# Tuning a minibinder against a Chloroflexota protein

The target was a pyridoxamine 5'-phosphate oxidase family protein from Chloroflexota, or possibly one domain of it: MTTSFEEQVDDFLQAHTTLTLATWTPQGPQAAPLFYAHAWVTDSAGETMLCFYFISNPTSNHCQAFETQPTIAAAIYQDGQEWRQIRGLQLEGRARRATPGADAQQATMVYFAKFPFVAAAQTGAPDGPLELAGPLAESAFYVIEADWLRLIDNTLGFGHREEQVY

The starting design was a 77-residue minibinder: GEIPLAEYYLDDGVYSATAYVYPDPDPNKIRVDLEFWDGDEVLITQTRIIPKSDEDKVYDILENFFIRAKEVRAGIQ

Modelled complex:
């Protein structure tokens, strides 16, 4: 085992595109699948934090949910895994809208590097930008700041798991 | 209102798209207004100003727009 936990998590996240976001409402939990991109961020105290970025409409069920209760959980895994080969990442954290400035610039850069075909306002596209209209006009970038991660990887031994608090 | 010179339509059973062709103040150009629909709601638009000599390419422009619009739509939840 020469690969650090963060390196293993980073490799896993690079290999996947969708997370299932769990949110809380007064009527019970909700789950939504989202495309994500990620980055490791160093805070002002020098501590490492894993951030996930996605685009959503603020009126979506999950955005309304975490606007009221920002504590969330998520899972990332590939469907159809054979049981000896199961790999998955679990996380807990807080979701919020990206703030204007450096936060939104980071979200834009990281997300469109992973999903360049999603960019509606992409500068320099040969055919020019697309304009979001109607229900999509209010779409925005959002951030998940993870404070706990667990990586499950049966390829390293049945039941193998590692976890970290952030 | 303004009457388009031509209209084009695409449909894949879930989404649809239209292109409307209008004259431009520059007589060597035309304006193409593109709309991407989910049912009766427009979700994504684009306006293109292209050379009039490319008028026979408007359907290809609509096809490319439709593909791009579906990709953008898929990335927003």
């Amino acid at each position: 085992m020469t690969t650090s936990f963060e390196e293993q998590v980073d490799d896993f996240l690079q290999a996947h595109t969708t997370l299932t976001l769990a949110t809380w409402t007064p009527q019970g939990p909700q789950a939504a699948p989202l495309f994500y991109a990620h980055a490791w961020v160093t805070d002002s105290a020098g501590e490492t934090m894993l951030c996930f970025y996605f685009i959503s409409n603020p009126t979506s069920n999950h955005c309304q949910a975490f606007e009221t209760q920002p504590t969330i959980a998520a899972a990332i895994y590939q469907d159809g895994q054979e049981w000896r080969q199961i790999r998955g990442l679990q996380l807990e954290g807080r979701a919020r809208r990206a703030t204007p400035g450096a936060d939104a610039q980071q979200a834009t850069m990281v997300y469109f590097a992973k999903f360049p075909f999603v960019a509606a306002a992409q500068t320099g596209a040969p055919d020019g930008p697309l304009e979001l209209a109607g229900p999509l006009a209010e779409s925005a970038f959002y951030v998940i700041e993870a404070d706990w991660l667990r990586l499950i990887d049966n390829t390293l031994g049945f039941g193998h798991r590692e976890e970290q608090v952030y | 209102g303004e009457i388009p010179l031509a209209e084009y339509y695409l449909d894949d059973g879930v989404y649809s798209a239209t292109a409307y062709v209008y004259p431009d103040p520059d007589p060597n150009k035309i304006r193409v207004d593109l709309e991407f629909w989910d049912g009766d709601e427009v979700l994504i638009t684009q306006t293109r100003i292209i050379p009039k000599s490319d008028e026979d390419k408007v359907y290809d422009i609509l096809e490319n727009f439709f593909i791009r619009a579906k990709e953008v739509r898929a990335g927003i939840q």

The site combined a target loop, D127 to L136, with helix residues Y111, F117 and V118 and strand residues L34 and I55. The binder's fourth strand paired with the loop through backbone hydrogen bonds, L43 to target A133 and T45 to target E131. Its helix lay against L130, F117 and V118, and its tail reached L34 and I55.

All structures and binding effects here are predictions and may be mistaken. Each design mutated the best binder so far, called the reference, and was compared with it. Mutated positions always belong to the binder.

## Design 1: V42N+R68N+A69W

V42N+R68N+A69W was predicted to destabilize the complex severely, leaving no reliable pose. Strand residue V42 and helix residue A69 had only grazed the target, while R68 had bonded to the backbone of target G128 and rested on L130. Asparagine may have been too short there, or tryptophan too bulky at 69.

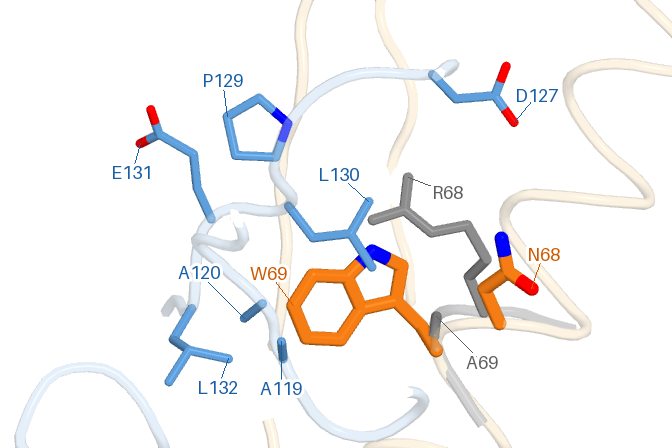
R68N and A69W overlaid on the reference pose near target D127 and L130, with old side chains gray, new ones orange and target residues blue. Here and below, any dashes link polar atoms that lie close in one sampled model; the text goes by what most predictions agree on, which may be fewer bonds.

## Design 2: G75Y

With G75Y, predicted affinity decreased sharply. G75, at the helix's end, had made a backbone hydrogen bond to target Y111. The mutant could not be placed confidently, so what the ring did in this setting was unclear.

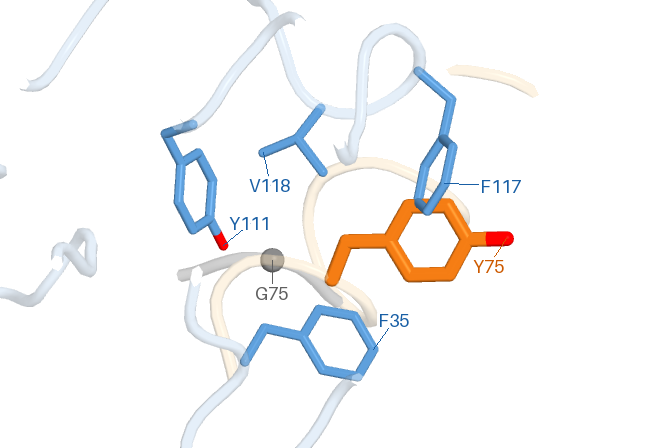
G75Y overlaid on the reference pose beside target F35, Y111, F117 and V118.

## Design 3: E71D+Q77N

E71D+Q77N was far inferior by the score. Helix residue E71 had leaned on target F117, and terminal Q77 had touched L34 and paired with I55's backbone. Each mutation removed a carbon, perhaps costing reach, but no dependable model emerged.

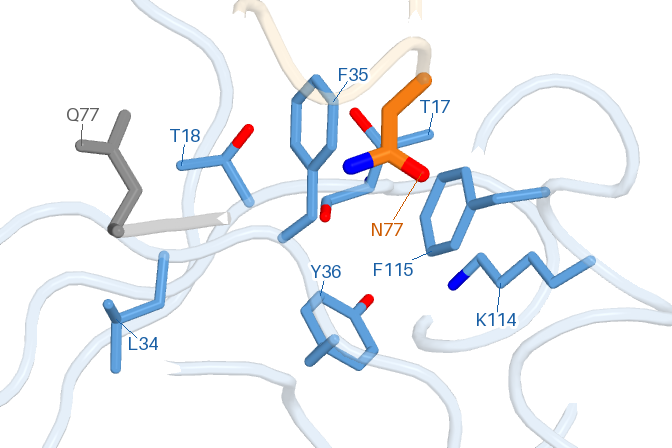
Q77N overlaid on the reference pose near target L34, F35 and F115.

## Design 4: A69L+G75M

The modelled interaction got much weaker with A69L+G75M. Both enlarged small helix residues, one near target L130 and the other bonded to Y111. With the pose uncertain, neither could be singled out.

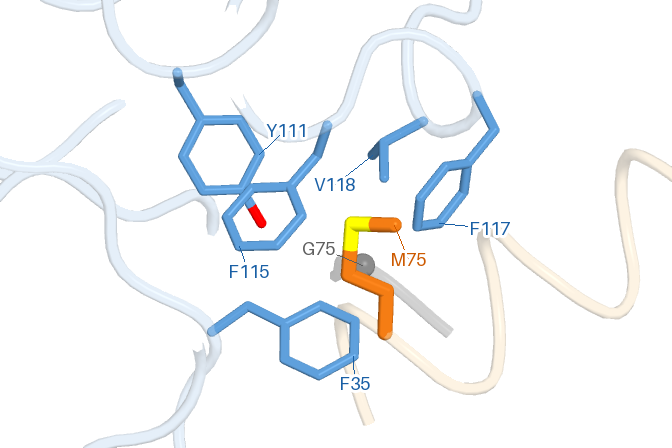
G75M overlaid on the reference pose among target F35, Y111, F115 and F117.

## Design 5: I44L

I44L left predicted affinity essentially unchanged. This strand residue moved from target L130 to L132, apparently an even trade between hydrophobic neighbours. The reference kept I44.

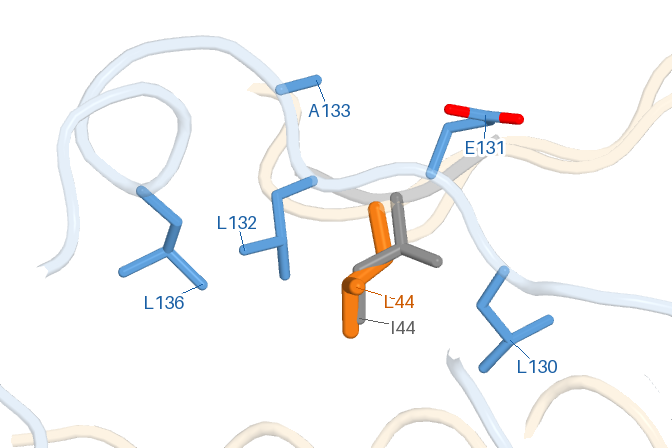
I44L beside target L130 and L132.

## Design 6: R48K+F65Q

R48K+F65Q was predicted to destabilize the complex greatly, and gave no trustworthy pose. Strand residue R48 had formed a salt bridge with target D127, and helix residue F65 had covered L130. Lysine kept the charge with different geometry, while glutamine gave up a hydrophobic ring; either could have mattered.

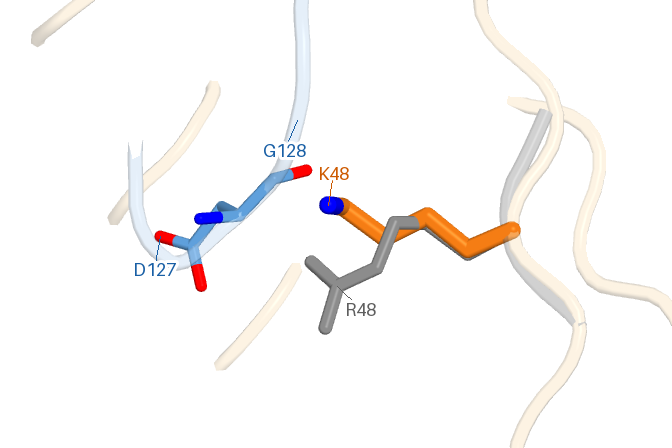
R48K overlaid on the reference pose by target D127 and G128.

## Design 7: V72L

Predicted affinity increased with V72L, which became the reference. In the helix, valine had touched target V118; the longer leucine lay against L130 and L132 instead, probably seating the helix better on the hydrophobic loop. Binder R68 also gained a hydrogen bond to target A121's backbone.

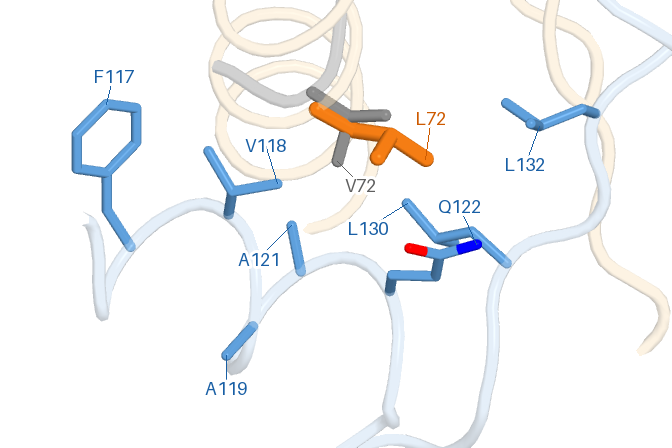
V72L among target V118, A121, L130 and L132.

## Design 8: Q46R

Q46R proved far inferior by the score. From the strand, Q46 had hydrogen-bonded to the backbone of target D127, G128 and P129 and lain against L130. Arginine may have disturbed that network in this setting, though its placement was unresolved.

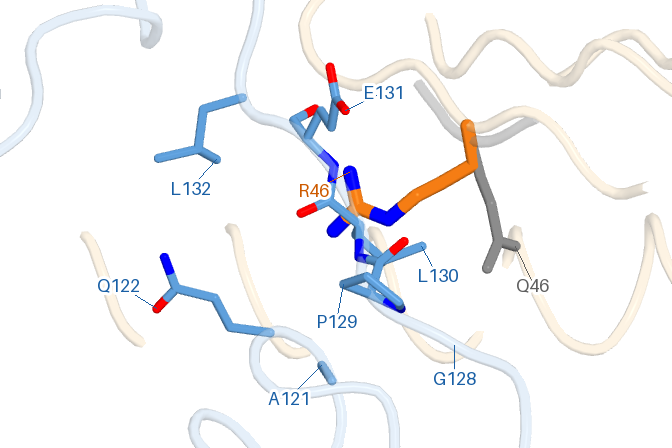
Q46R overlaid on the reference pose near target G128, P129 and L130.

## Design 9: R68M+L72Y

R68M+L72Y made the modelled interaction much weaker, with no convincing pose. Methionine could not reproduce R68's hydrogen bonds to the target backbone at A121 and G128. Tyrosine may also have been too large for L72's place against L130 and L132.

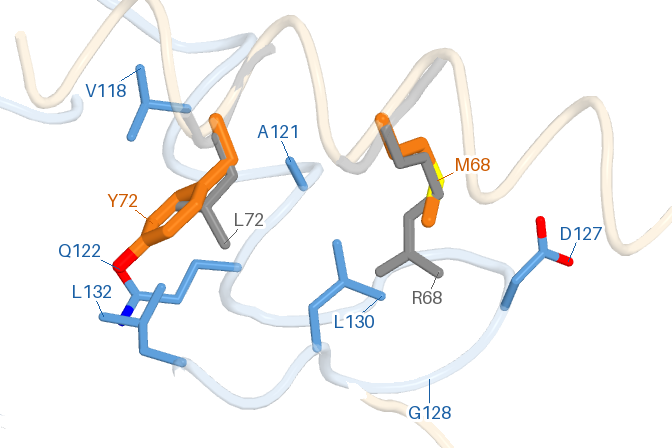
L72Y and R68M overlaid on the reference pose near target A121, G128, L130 and L132.

## Design 10: L43Q

Predicted affinity fell steeply with L43Q. Glutamine kept the strand's backbone bond to target A133 and still touched P135 and L136, although binder R68 lost its bond to A121. The contacts explained little; a polar amide probably suited that hydrophobic patch poorly.

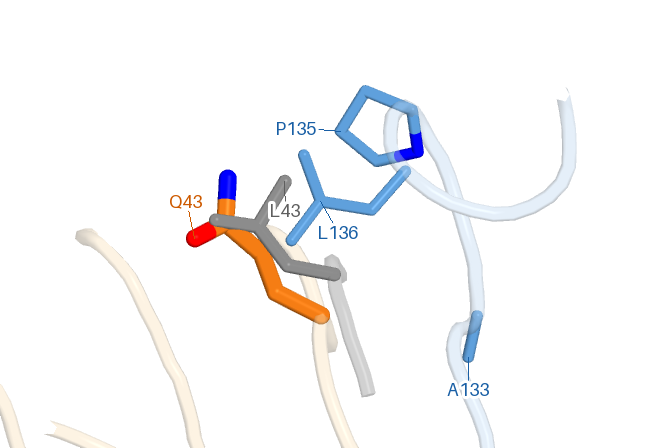
L43Q against target A133, P135 and L136.

## Design 11: I44R+Q46V+I76F

I44R+Q46V+I76F was predicted to be strongly destabilizing, and the binder found no settled position. It put a charge beside target L130, removed Q46's hydrogen-bonding amide, and enlarged a tail residue nestled among target I55, S56, L132 and S139. Any of these could have hurt.

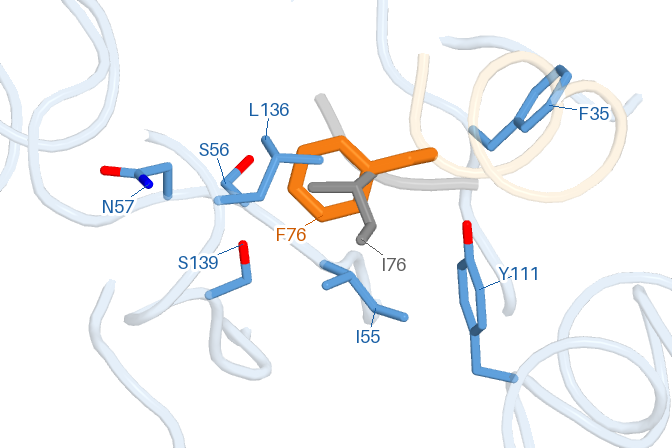
I76F overlaid on the reference pose near target I55, S56, L136 and S139.

## Design 12: F65A+Q77K

By the score, F65A+Q77K was markedly inferior, with an uncertain pose. Q77 had touched target L34 and hydrogen-bonded with F35, I55 and H62. As in design 6, F65's ring was taken off target L130, which suggested its importance without isolating it.

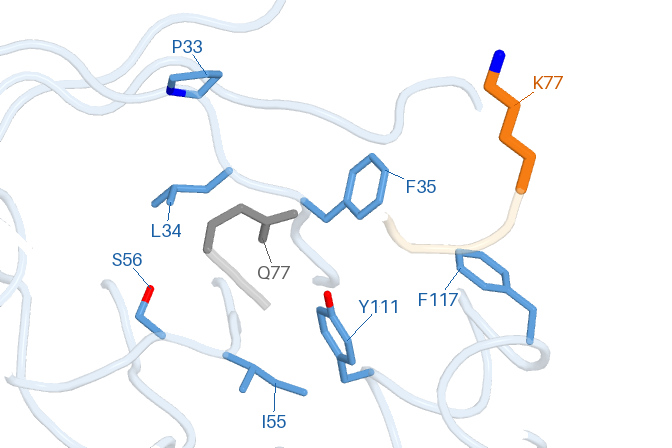
Q77K overlaid on the reference pose near target L34, F35 and I55.

## Design 13: A69V

A69V decreased predicted affinity drastically. Alanine had only brushed target L130, and the mutant's pose was unreliable. Since tryptophan and leucine here had also appeared in much poorer designs, the helix may have had no spare room at 69.

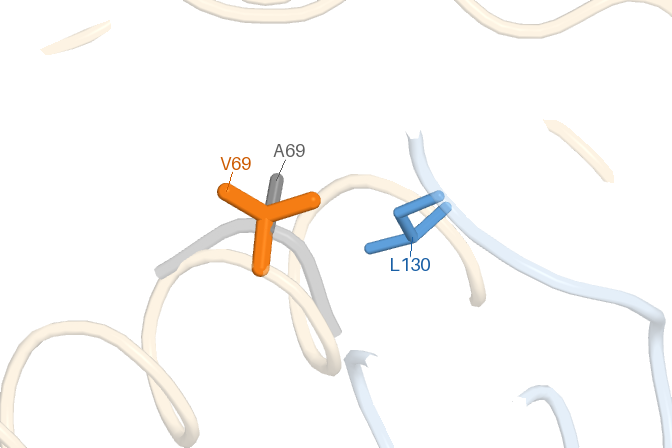
A69V overlaid on the reference pose next to target L130.

## Design 14: Q46R+G75Y

Q46R+G75Y was predicted to stabilize the complex and became the reference. Y75 exchanged glycine's backbone bond to target Y111 for packing against F35, Y111, F115 and V118, a largely aromatic cluster well suited to a ring. R46 lay along target D127 and L130 and bonded to G128's backbone. Binder L72 gained target F117, while R68 let go of A121, G128 and L130.

Each mutation had fared badly alone, but G75Y had been tried before L72 was present. The ring's benefit may have depended on L72, R46 or both.

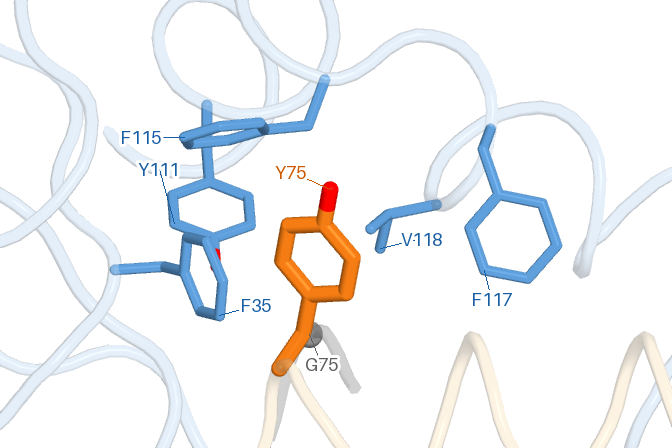
G75Y among target F35, Y111, F115, F117 and V118.

## Design 15: R46S+Y75G

The modelled interaction weakened greatly under R46S+Y75G. Serine bonded only to target P129's backbone, and glycine regained its bond to Y111 but vacated the aromatic cluster. Binder R48 lost its salt bridge to D127, and L72 lost F117. New hydrogen bonds to D127 from binder R48 and N64 apparently could not compensate.

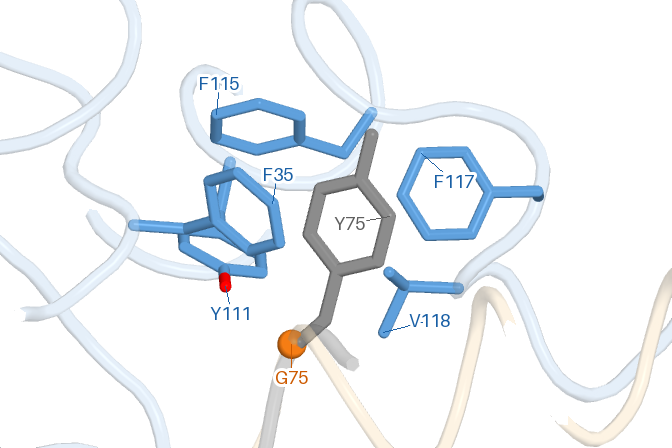
Y75G beside target F35, Y111, F115 and F117.

## Design 16: E41M+R68K+I76V

E41M+R68K+I76V was superior by the score, and all three were carried forward. On the strand, M41 kept the contact with target P135, now without a charge. K68 stayed on target F117 and added a salt bridge to D127. V76 retained I55 and L132 while swapping polar S56 for hydrophobic L136. Each change plausibly helped, but none was tested alone.

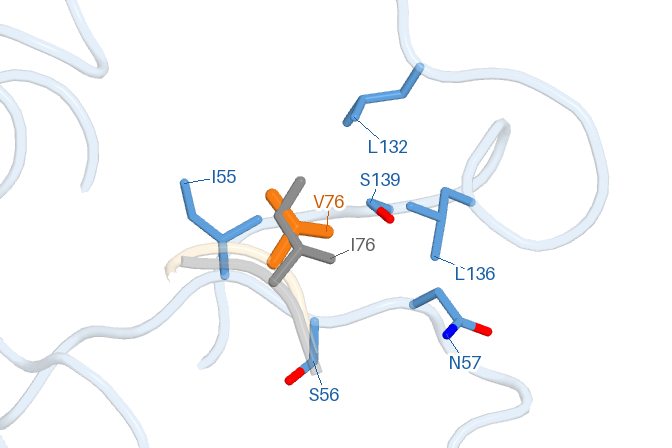
I76V near target I55, S56, L132 and L136.

## Design 17: L72V+Q77M

L72V+Q77M brought a large decrease in predicted affinity. Valine kept target L130 but lost F117, A121 and L132; binder K68 also left F117, and V76 left L132. M77 touched target L34 just as glutamine had. Together with design 7, this pointed to the shortening at 72 as the likelier cause.

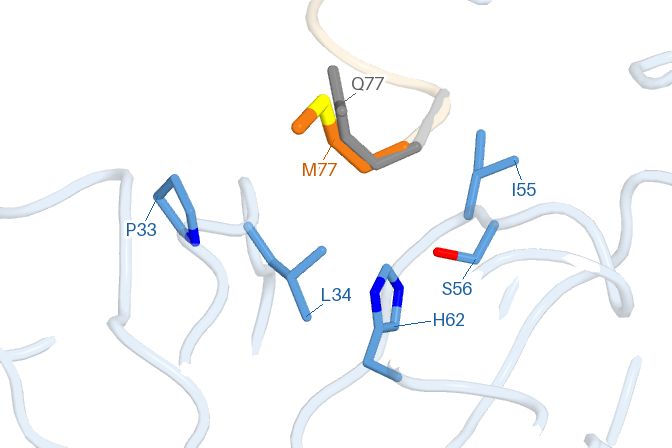
Q77M near target P33, L34 and I55.

## Design 18: R46Q

R46Q was about level by the score, so the reference kept R46. Glutamine bonded to the backbone of target D127 and G128, replacing arginine's packing on D127 and L130, and binder Y75 lost contact with F117. Arginine thus appeared dispensable here, suggesting that Y75 supplied most of design 14's gain.

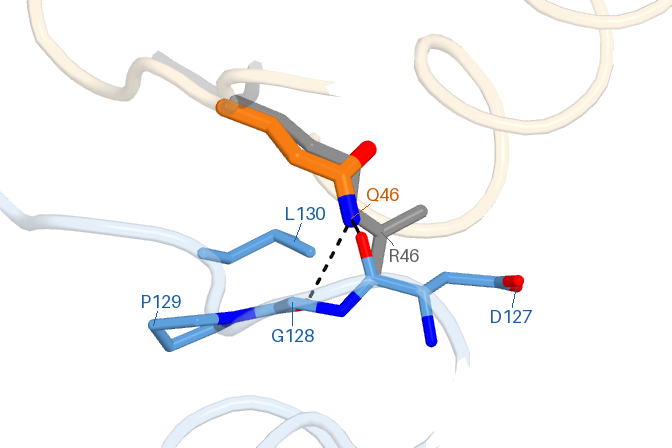
R46Q beside target D127, G128, P129 and L130.

## What this target wants from a binder

The overall best was design 16, carrying E41M+Q46R+R68K+V72L+G75Y+I76V. It was far superior to the start by the score, with a confidently modelled interface.

Its sequence was: GEIPLAEYYLDDGVYSATAYVYPDPDPNKIRVDLEFWDGDMVLITRTRIIPKSDEDKVYDILENFFIKAKELRAYVQ

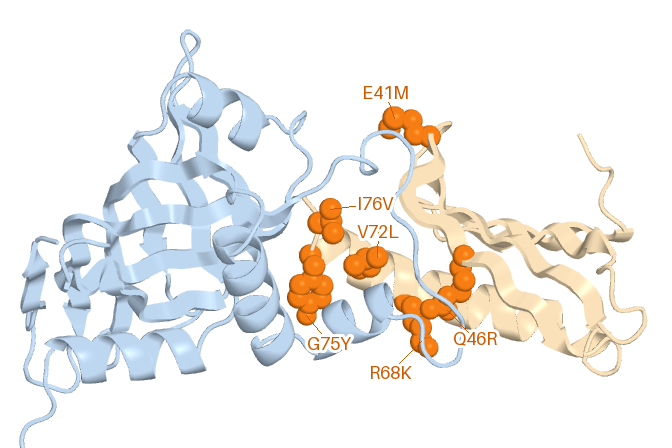
The final complex, with the target pale blue, the binder pale orange and side chains changed from the start as orange spheres.

The predictions favored a strand paired with target E131 and A133, carrying leucine at 43 against P135 and L136 and isoleucine or leucine at 44. On the helix, they favored leucine at 72, spanning target F117, L130 and L132, and, in that setting, tyrosine at 75 against F35, F115 and V118. F65 on target L130, M41 on P135 and V76 on I55 completed the hydrophobic surface, though their individual contributions were untested.

Around target D127, the best model placed positive charges at 48 and 68, with arginine or glutamine at 46 bonding to the loop's backbone. The predictions argued against polar glutamine at 43, anything larger than alanine at 69, and valine at 72. They also cautioned against judging a side chain out of context, since tyrosine at 75 looked favorable only after nearby positions had changed.